# Mutational analysis of a minibinder designed against RelE

The target was the bacterial mRNA interferase RelE.

Target sequence: MSWDVKYLPEALEDLRKQDGSQKILIRKAIQKVCKNPLPENEGGYGKLLGNKNSTNLSGFLKIKLRGAGLRIVYQLIRHNDNMLIVVIGAREDDEVYEAAQKRITKHDL

Starting binder sequence: DRKLIKKLIKEIGYLIEFGLEFGIIDQKAADKLENALMEIVDADDEDEKMIKKLKKLIKKIKKIFKKKFGNFDKYFEKFKKIKEKEKKKQ

Predicted structure:
């Protein structure tokens, strides 16, 4: 029973900008994780985020494919079994986390 | 080396796209190659081991495509150049 995947408008733009090989990996990664996007300590695939480098991402999760340089930040909406994709980036953690913080503030997440 | 890994991943992406566009593979075969790529990248291997796996996959795909498509090297290089130009127009 897969969770529904939703995207912030900015995350859709992130996805559109990726090259074909990165789009393949993003699709496959989300397909895998949406089957159980709960945090790892609850038996899911999601890696919990916290406070780091002047960002506060507590309550958010990430998917990381280290070899591809791919990071996806998402939020769980547990009552509806939704994954909300906040950022998709092929950049370093700090840049992705800064973008996530801006979008969280903008959209009052 | 993260730059080399990204380059190899991109090469596999181009190979899959080329194979589909020129009728060398169907979508079922493309999905299998995409799954193989994902398994390599998702593994918790050291960079050196991941690079070896990516190179091995590339070699395997190219060997098959060379048997099925004449002048593969020339057409594939042209294909990649065209795709890079299309990317810049976006």
């Amino acid at each position: 029973m897969s969770w529904d995947v939703k995207y912030l408008p900015e995350a859709l733009e992130d996805l559109r900008k990726q090259d074909g090989s990165q789009k393949i990996l993003i699709r496959k990664a989300i397909q895998k994780v949406c089957k159980n996007p709960l945090p790892e300590n609850e038996g899911g695939y999601g890696k919990l985020l916290g406070n780091k480098n002047s960002t506060n991402l507590s309550g958010f999760l990430k998917i990381k494919l280290r070899g591809a340089g791919l990071r996806i930040v998402y939020q769980l909406i547990r009552h509806n079994d939704n994954m909300l994709i906040v950022v998709i980036g092929a950049r370093e953690d700090d840049e992705v986390y800064e973008a996530a913080q801006k979008r969280i503030t903008k959209h009052d997440l | 080396d993260r730059k080399l890994i990204k380059k190899l991943i991109k090469e596999i992406g181009y190979l899959i796209e080329f194979g589909l566009e020129f009728g060398i593979i169907d979508q079922k075969a493309a999905d299998k190659l995409e799954n193989a790529l994902m398994e390599i990248v998702d593994a918790d291997d050291e960079d050196e081991k991941m690079i070896k796996k990516l190179k091995k996959l590339i070699k395997k795909i190219k060997k098959i495509f060379k048997k099925k498509f004449g002048n593969f090297d020339k057409y594939f290089e042209k294909f990649k150049k065209i795709k890079e130009k299309e990317k810049k127009k976006q």

All structures and binding effects described here were computed rather than measured.

## Round 1: N35D

Carrying N35D, the binder was predicted to attach about as firmly as the starting design, which remained the baseline. On binder helix 2, a hydrogen bond to RelE K28 became a salt bridge. The cost of desolvating the new charge may have offset the added attraction.

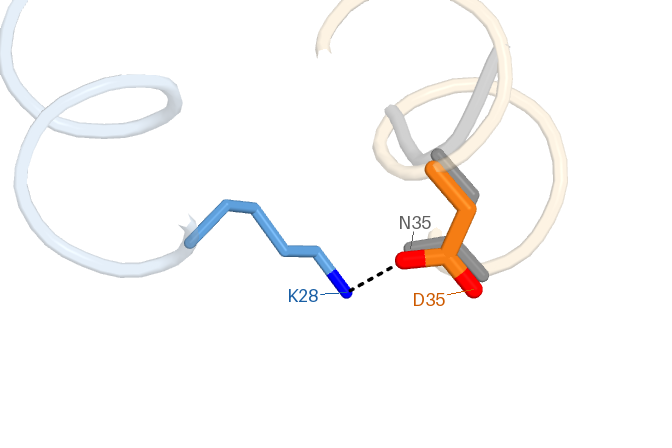
N35D beside RelE K28, with the old side chain gray, the new one orange and the target residue blue. Dashes in these pictures mark polar contacts in a single prediction; the text follows the consensus of the predictions, so the two can differ.

## Round 2: L37F+M38L+Y75D

The predicted binding outcome for L37F+M38L+Y75D was a gain over the baseline. On binder helix 2, L37 had touched only RelE L25, whereas F37 also reached RelE S21 and I24. Binder L38 kept methionine's contacts with RelE L25, K28 and A29 but lost L65, and position 75 on helix 4 stayed off the interface. Broader coverage of the target helix by the ring plausibly helped, although no mutation was isolated. All three were carried forward.

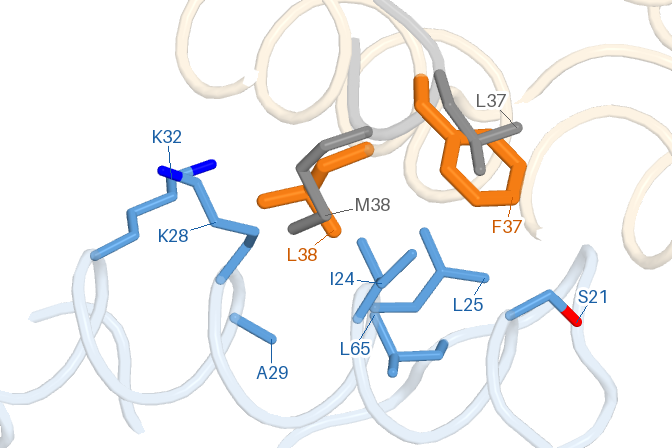
L37F and M38L with RelE S21, I24, L25, K28, A29 and L65.

## Round 3: K87D

In the K87D variant, the modelled interaction with RelE was strengthened. In the baseline, K87 on binder helix 4 only grazed RelE D19, and aspartate placed a like charge near that residue. This normally unfavorable pairing did not explain the gain. K87D was retained.

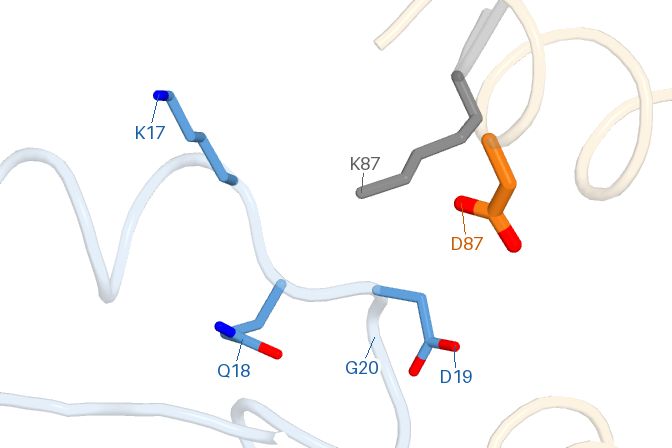
K87D with RelE K17, Q18, D19 and G20.

## Round 4: D31E+L38H

In terms of predicted binding, D31E+L38H was an improvement over the baseline. On binder helix 2, E31 preserved the salt bridge to RelE K28. Binder H38 stayed against RelE K28 and A29, gave up L25 and L65, and reached K32. On binder helix 1, I5 and I9 regained contacts lost in round 2, with RelE G67 and L25, respectively. The effects of the mutations could not be separated, and both entered the baseline.

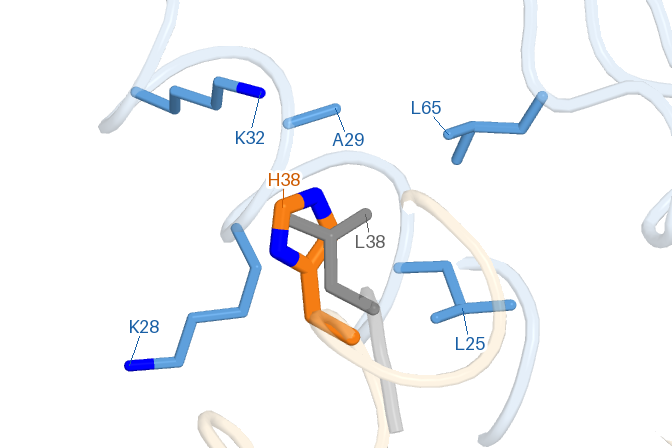
L38H with RelE L25, K28, A29, K32 and L65.

## Round 5: E17D+F37K+Q90Y

The binder bearing E17D+F37K+Q90Y was expected to stick far worse than the baseline, and no reliable complex was obtained. Binder E17 had made no stable contact, and Q90 had only brushed RelE R16, K17 and Q18. F37K was therefore the likeliest cause, since it put a charge where a ring had covered the nonpolar RelE I24 and L25. The variant was discarded.

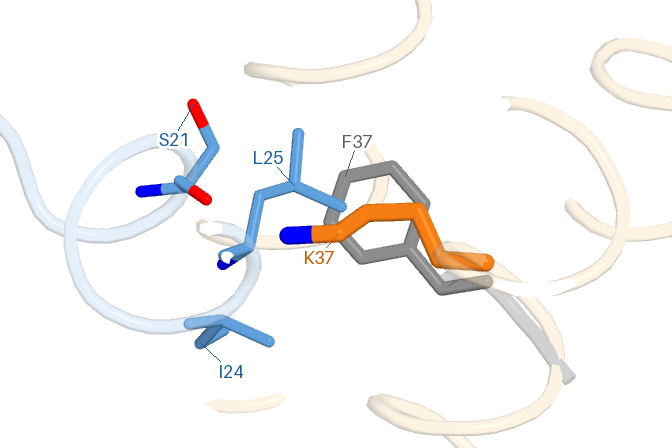
F37K, superimposed on the baseline pose, with RelE S21, I24 and L25.

## Round 6: E17P

E17P was computed to destabilize the complex and was not kept. Neither residue at this helix 1 position contacted the target consistently, yet binder I5, I9 and E31 lost their respective contacts with RelE G67, L25 and K28. Proline lacks the amide hydrogen needed for helical hydrogen bonding, so it may have acted indirectly by distorting the helix.

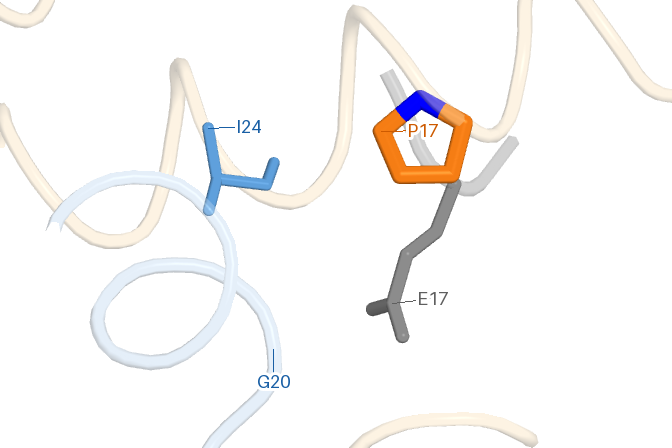
E17P with RelE G20 and I24.

## Round 7: F37M

With F37M, the binder was predicted to attach far less firmly. Methionine still lay against RelE I24 and L25 but no longer reached S21, and a new salt bridge from binder E34 to RelE K28 did not compensate. The contact change was modest for so large a loss; perhaps the flexible, unbranched chain fitted this surface less snugly. The baseline kept F37.

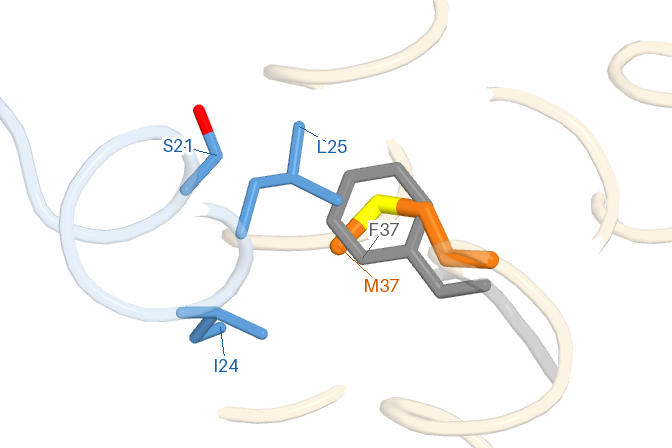
F37M with RelE S21, I24 and L25.

## Round 8: E34P

Relative to the baseline, the computed binding outcome for E34P was a large loss, and the binder could not be placed reliably. On binder helix 2, E34 had rested against RelE I24 and K28 and formed a salt bridge with R27. Proline removed that charge and probably strained the main contact helix. It was rejected.

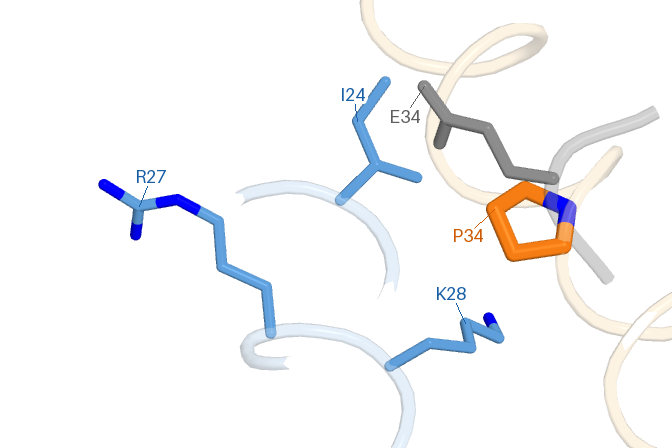
E34P with RelE I24, R27 and K28.

## Round 9: E34P+F37L+E39N

In the E34P+F37L+E39N variant, the predicted interaction was weakened, so the baseline stood. Binder P34 touched only RelE I24, forfeiting the salt bridge, and binder L37 touched only RelE L25. Position 39 on helix 2 had no lasting contact before or after. The contacts did not explain why the loss was milder than with E34P alone.

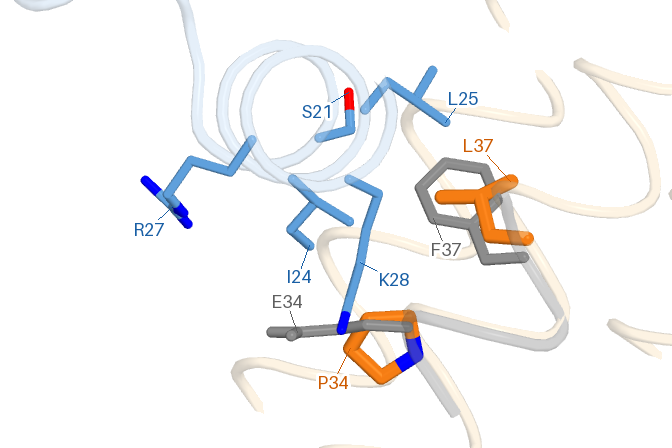
E34P and F37L with RelE S21, I24, L25, R27 and K28.

## Round 10: I9V

For modelled binding, I9V was a large step backward and was dropped. On binder helix 1, I9 had nestled against RelE L25 and A68, whereas valine only skimmed RelE S21, L25 and G67. Binder D44 also lost contact with RelE R66. Removing a single methylene group apparently left the side chain too short to pack well.

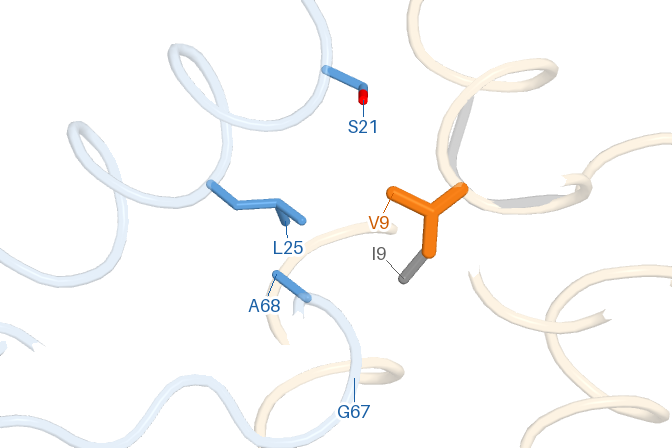
I9V with RelE S21, L25, G67 and A68.

## Round 11: I5L+H38F+D87E

The binder bearing I5L+H38F+D87E was predicted to stick better than the baseline. Binder F38 kept histidine's contacts with RelE K28, A29 and K32 and added L25 and L65. Binder L5 met RelE G67 as isoleucine had, and binder E87 remained a like charge near RelE D19. A nonpolar ring suits a patch of leucines, alanine and aliphatic lysine stems, making H38F a plausible but unisolated contributor. This variant became the baseline.

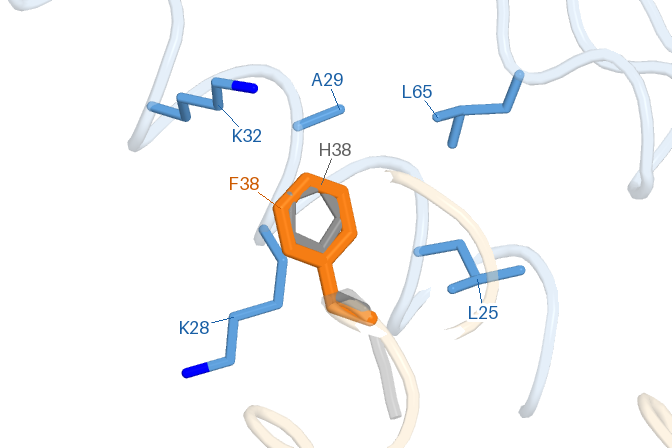
H38F with RelE L25, K28, A29, K32 and L65.

## Round 12: I9W+F38Y

I9W+F38Y strongly destabilized the modelled complex and was set aside. Binder W9 touched RelE G67 in addition to A68, while binder Y38 kept all of phenylalanine's partners. However, binder L5 left RelE G67, and binder D47 lost its salt bridge to RelE R66. Crowding by tryptophan, burial of the tyrosine hydroxyl, or both may have been responsible.

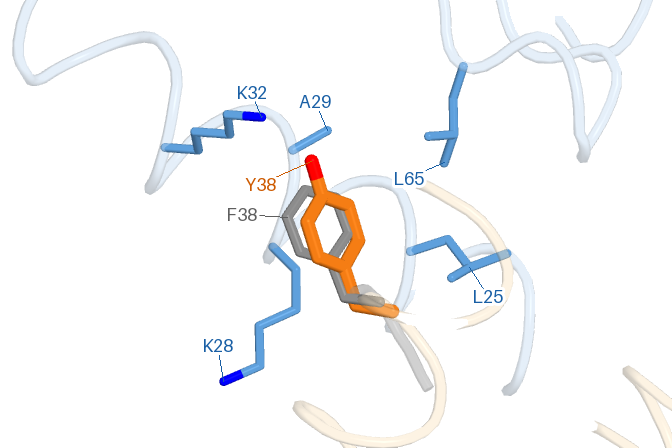
F38Y with RelE L25, K28, A29, K32 and L65.

## Round 13: R2W+F38V+D45N

Carrying R2W+F38V+D45N, the binder was expected to attach far less firmly. On helix 1, R2W exchanged a hydrogen bond to the RelE R66 backbone for contact with RelE G69. Binder V38 reached only RelE K28, while N45, in a binder loop, preserved the backbone hydrogen bond to RelE R66. Poor filling by the small valine and loss of the arginine's hydrogen bond were both plausible causes. None of the mutations was kept.

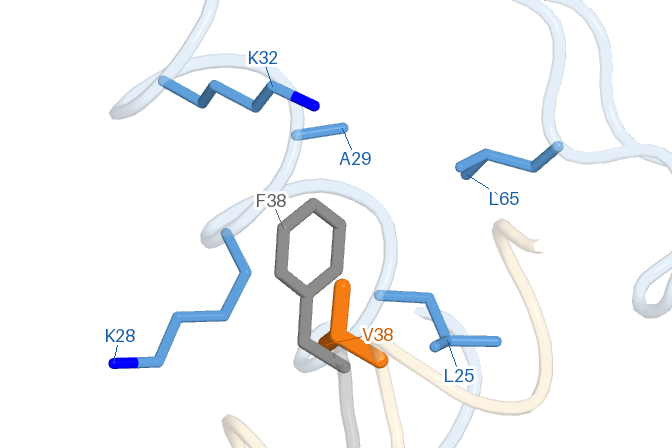
F38V with RelE L25, K28, A29, K32 and L65.

## Round 14: E31D+F37M+F38L

The predicted binding outcome for E31D+F37M+F38L was a large loss, leaving the baseline unchanged. Binder D31 still paired with RelE K28, but M37 retained only RelE L25, and L38 no longer reached RelE K32. Because F37M alone had been highly unfavorable, this round revealed little about the other two mutations.

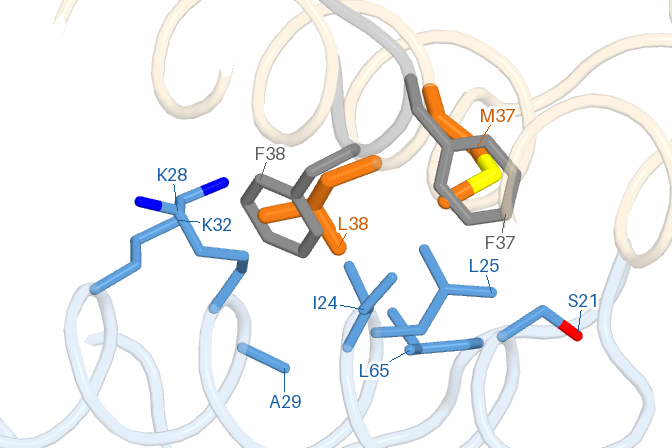
F37M and F38L with RelE S21, I24, L25, K28, A29, K32 and L65.

## Round 15: I16L+F37Y+E87L

In the I16L+F37Y+E87L variant, the computed interaction was greatly weakened, and no dependable binding mode emerged. On binder helix 1, I16 had made only glancing contact with RelE I24, and binder E87 had sat near RelE D19. A hydroxyl at position 37 may have been poorly accommodated against RelE I24 and L25, but the cause remained unresolved. The variant was discarded.

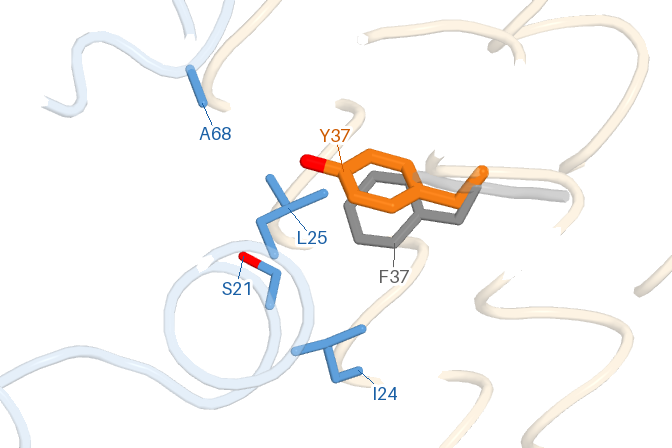
F37Y, superimposed on the baseline pose, with RelE S21, I24, L25 and A68.

## Round 16: N35D

In terms of predicted binding, N35D was neither a clear gain nor a clear loss, and it was not adopted. As in round 1, the hydrogen bond to RelE K28 became a salt bridge. Binder E31 already paired with that lysine, so another carboxylate may have had little to add.

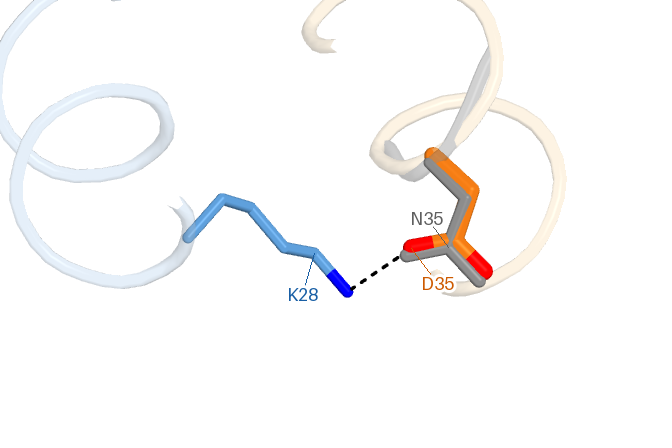
N35D with RelE K28.

## Round 17: N35D+F37L+E87D

The binder bearing N35D+F37L+E87D was expected to stick about as well as the baseline, which was retained. Binder D35 paired with RelE K28, D87 stayed near RelE D19, and L37 kept RelE L25 while losing S21 and I24. Meanwhile, binder I9 regained RelE L25, and binder K10 formed a salt bridge with RelE D19. Either these changes offset the loss of the ring, or leucine was better tolerated than methionine.

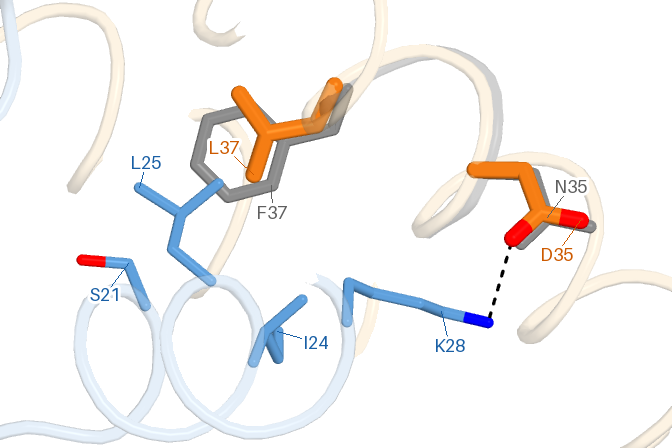
N35D and F37L with RelE S21, I24, L25 and K28.

## Final design: I5L+D31E+L37F+M38F+Y75D+K87E

The best design came from round 11. It was predicted to bind far better than the starting design, with a confidently modelled interface.

Final binder sequence: DRKLLKKLIKEIGYLIEFGLEFGIIDQKAAEKLENAFFEIVDADDEDEKMIKKLKKLIKKIKKIFKKKFGNFDKDFEKFKKIKEKEEKKQ

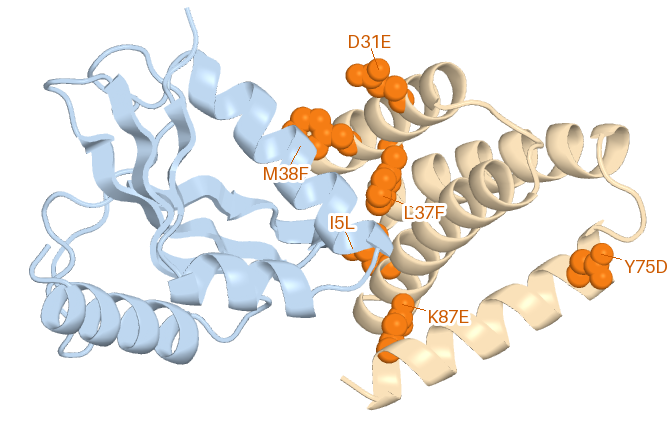
The final complex, with RelE pale blue, the binder pale orange and side chains that differ from the start as orange spheres.

The predictions favored a nonpolar core on binder helix 2, with F37 over RelE S21, I24 and L25, and F38 spanning RelE L25, K28, A29, K32 and L65. Binder V41 adjoined this core, and helix 1 supported it with I9 against RelE A68. Single mutations supported the choices at positions 9 and 37, whereas the evidence for position 38 came only from combinations.

Around the core, the favored design met RelE's basic residues with acids: binder E31 paired with RelE K28, E34 with RelE R27, D42 with RelE K32, and D44 and D47 with RelE R66. Binder position 35 accepted asparagine or aspartate, and position 87 favored an acid over lysine for reasons the contacts did not reveal.

The predictions argued against proline at helical binder positions 17 and 34, valine at 9 and methionine at 37. Less conclusively, because they appeared only alongside other mutations, lysine or tyrosine at 37, valine or tyrosine at 38, and tryptophan at 2 or 9 were also disfavored.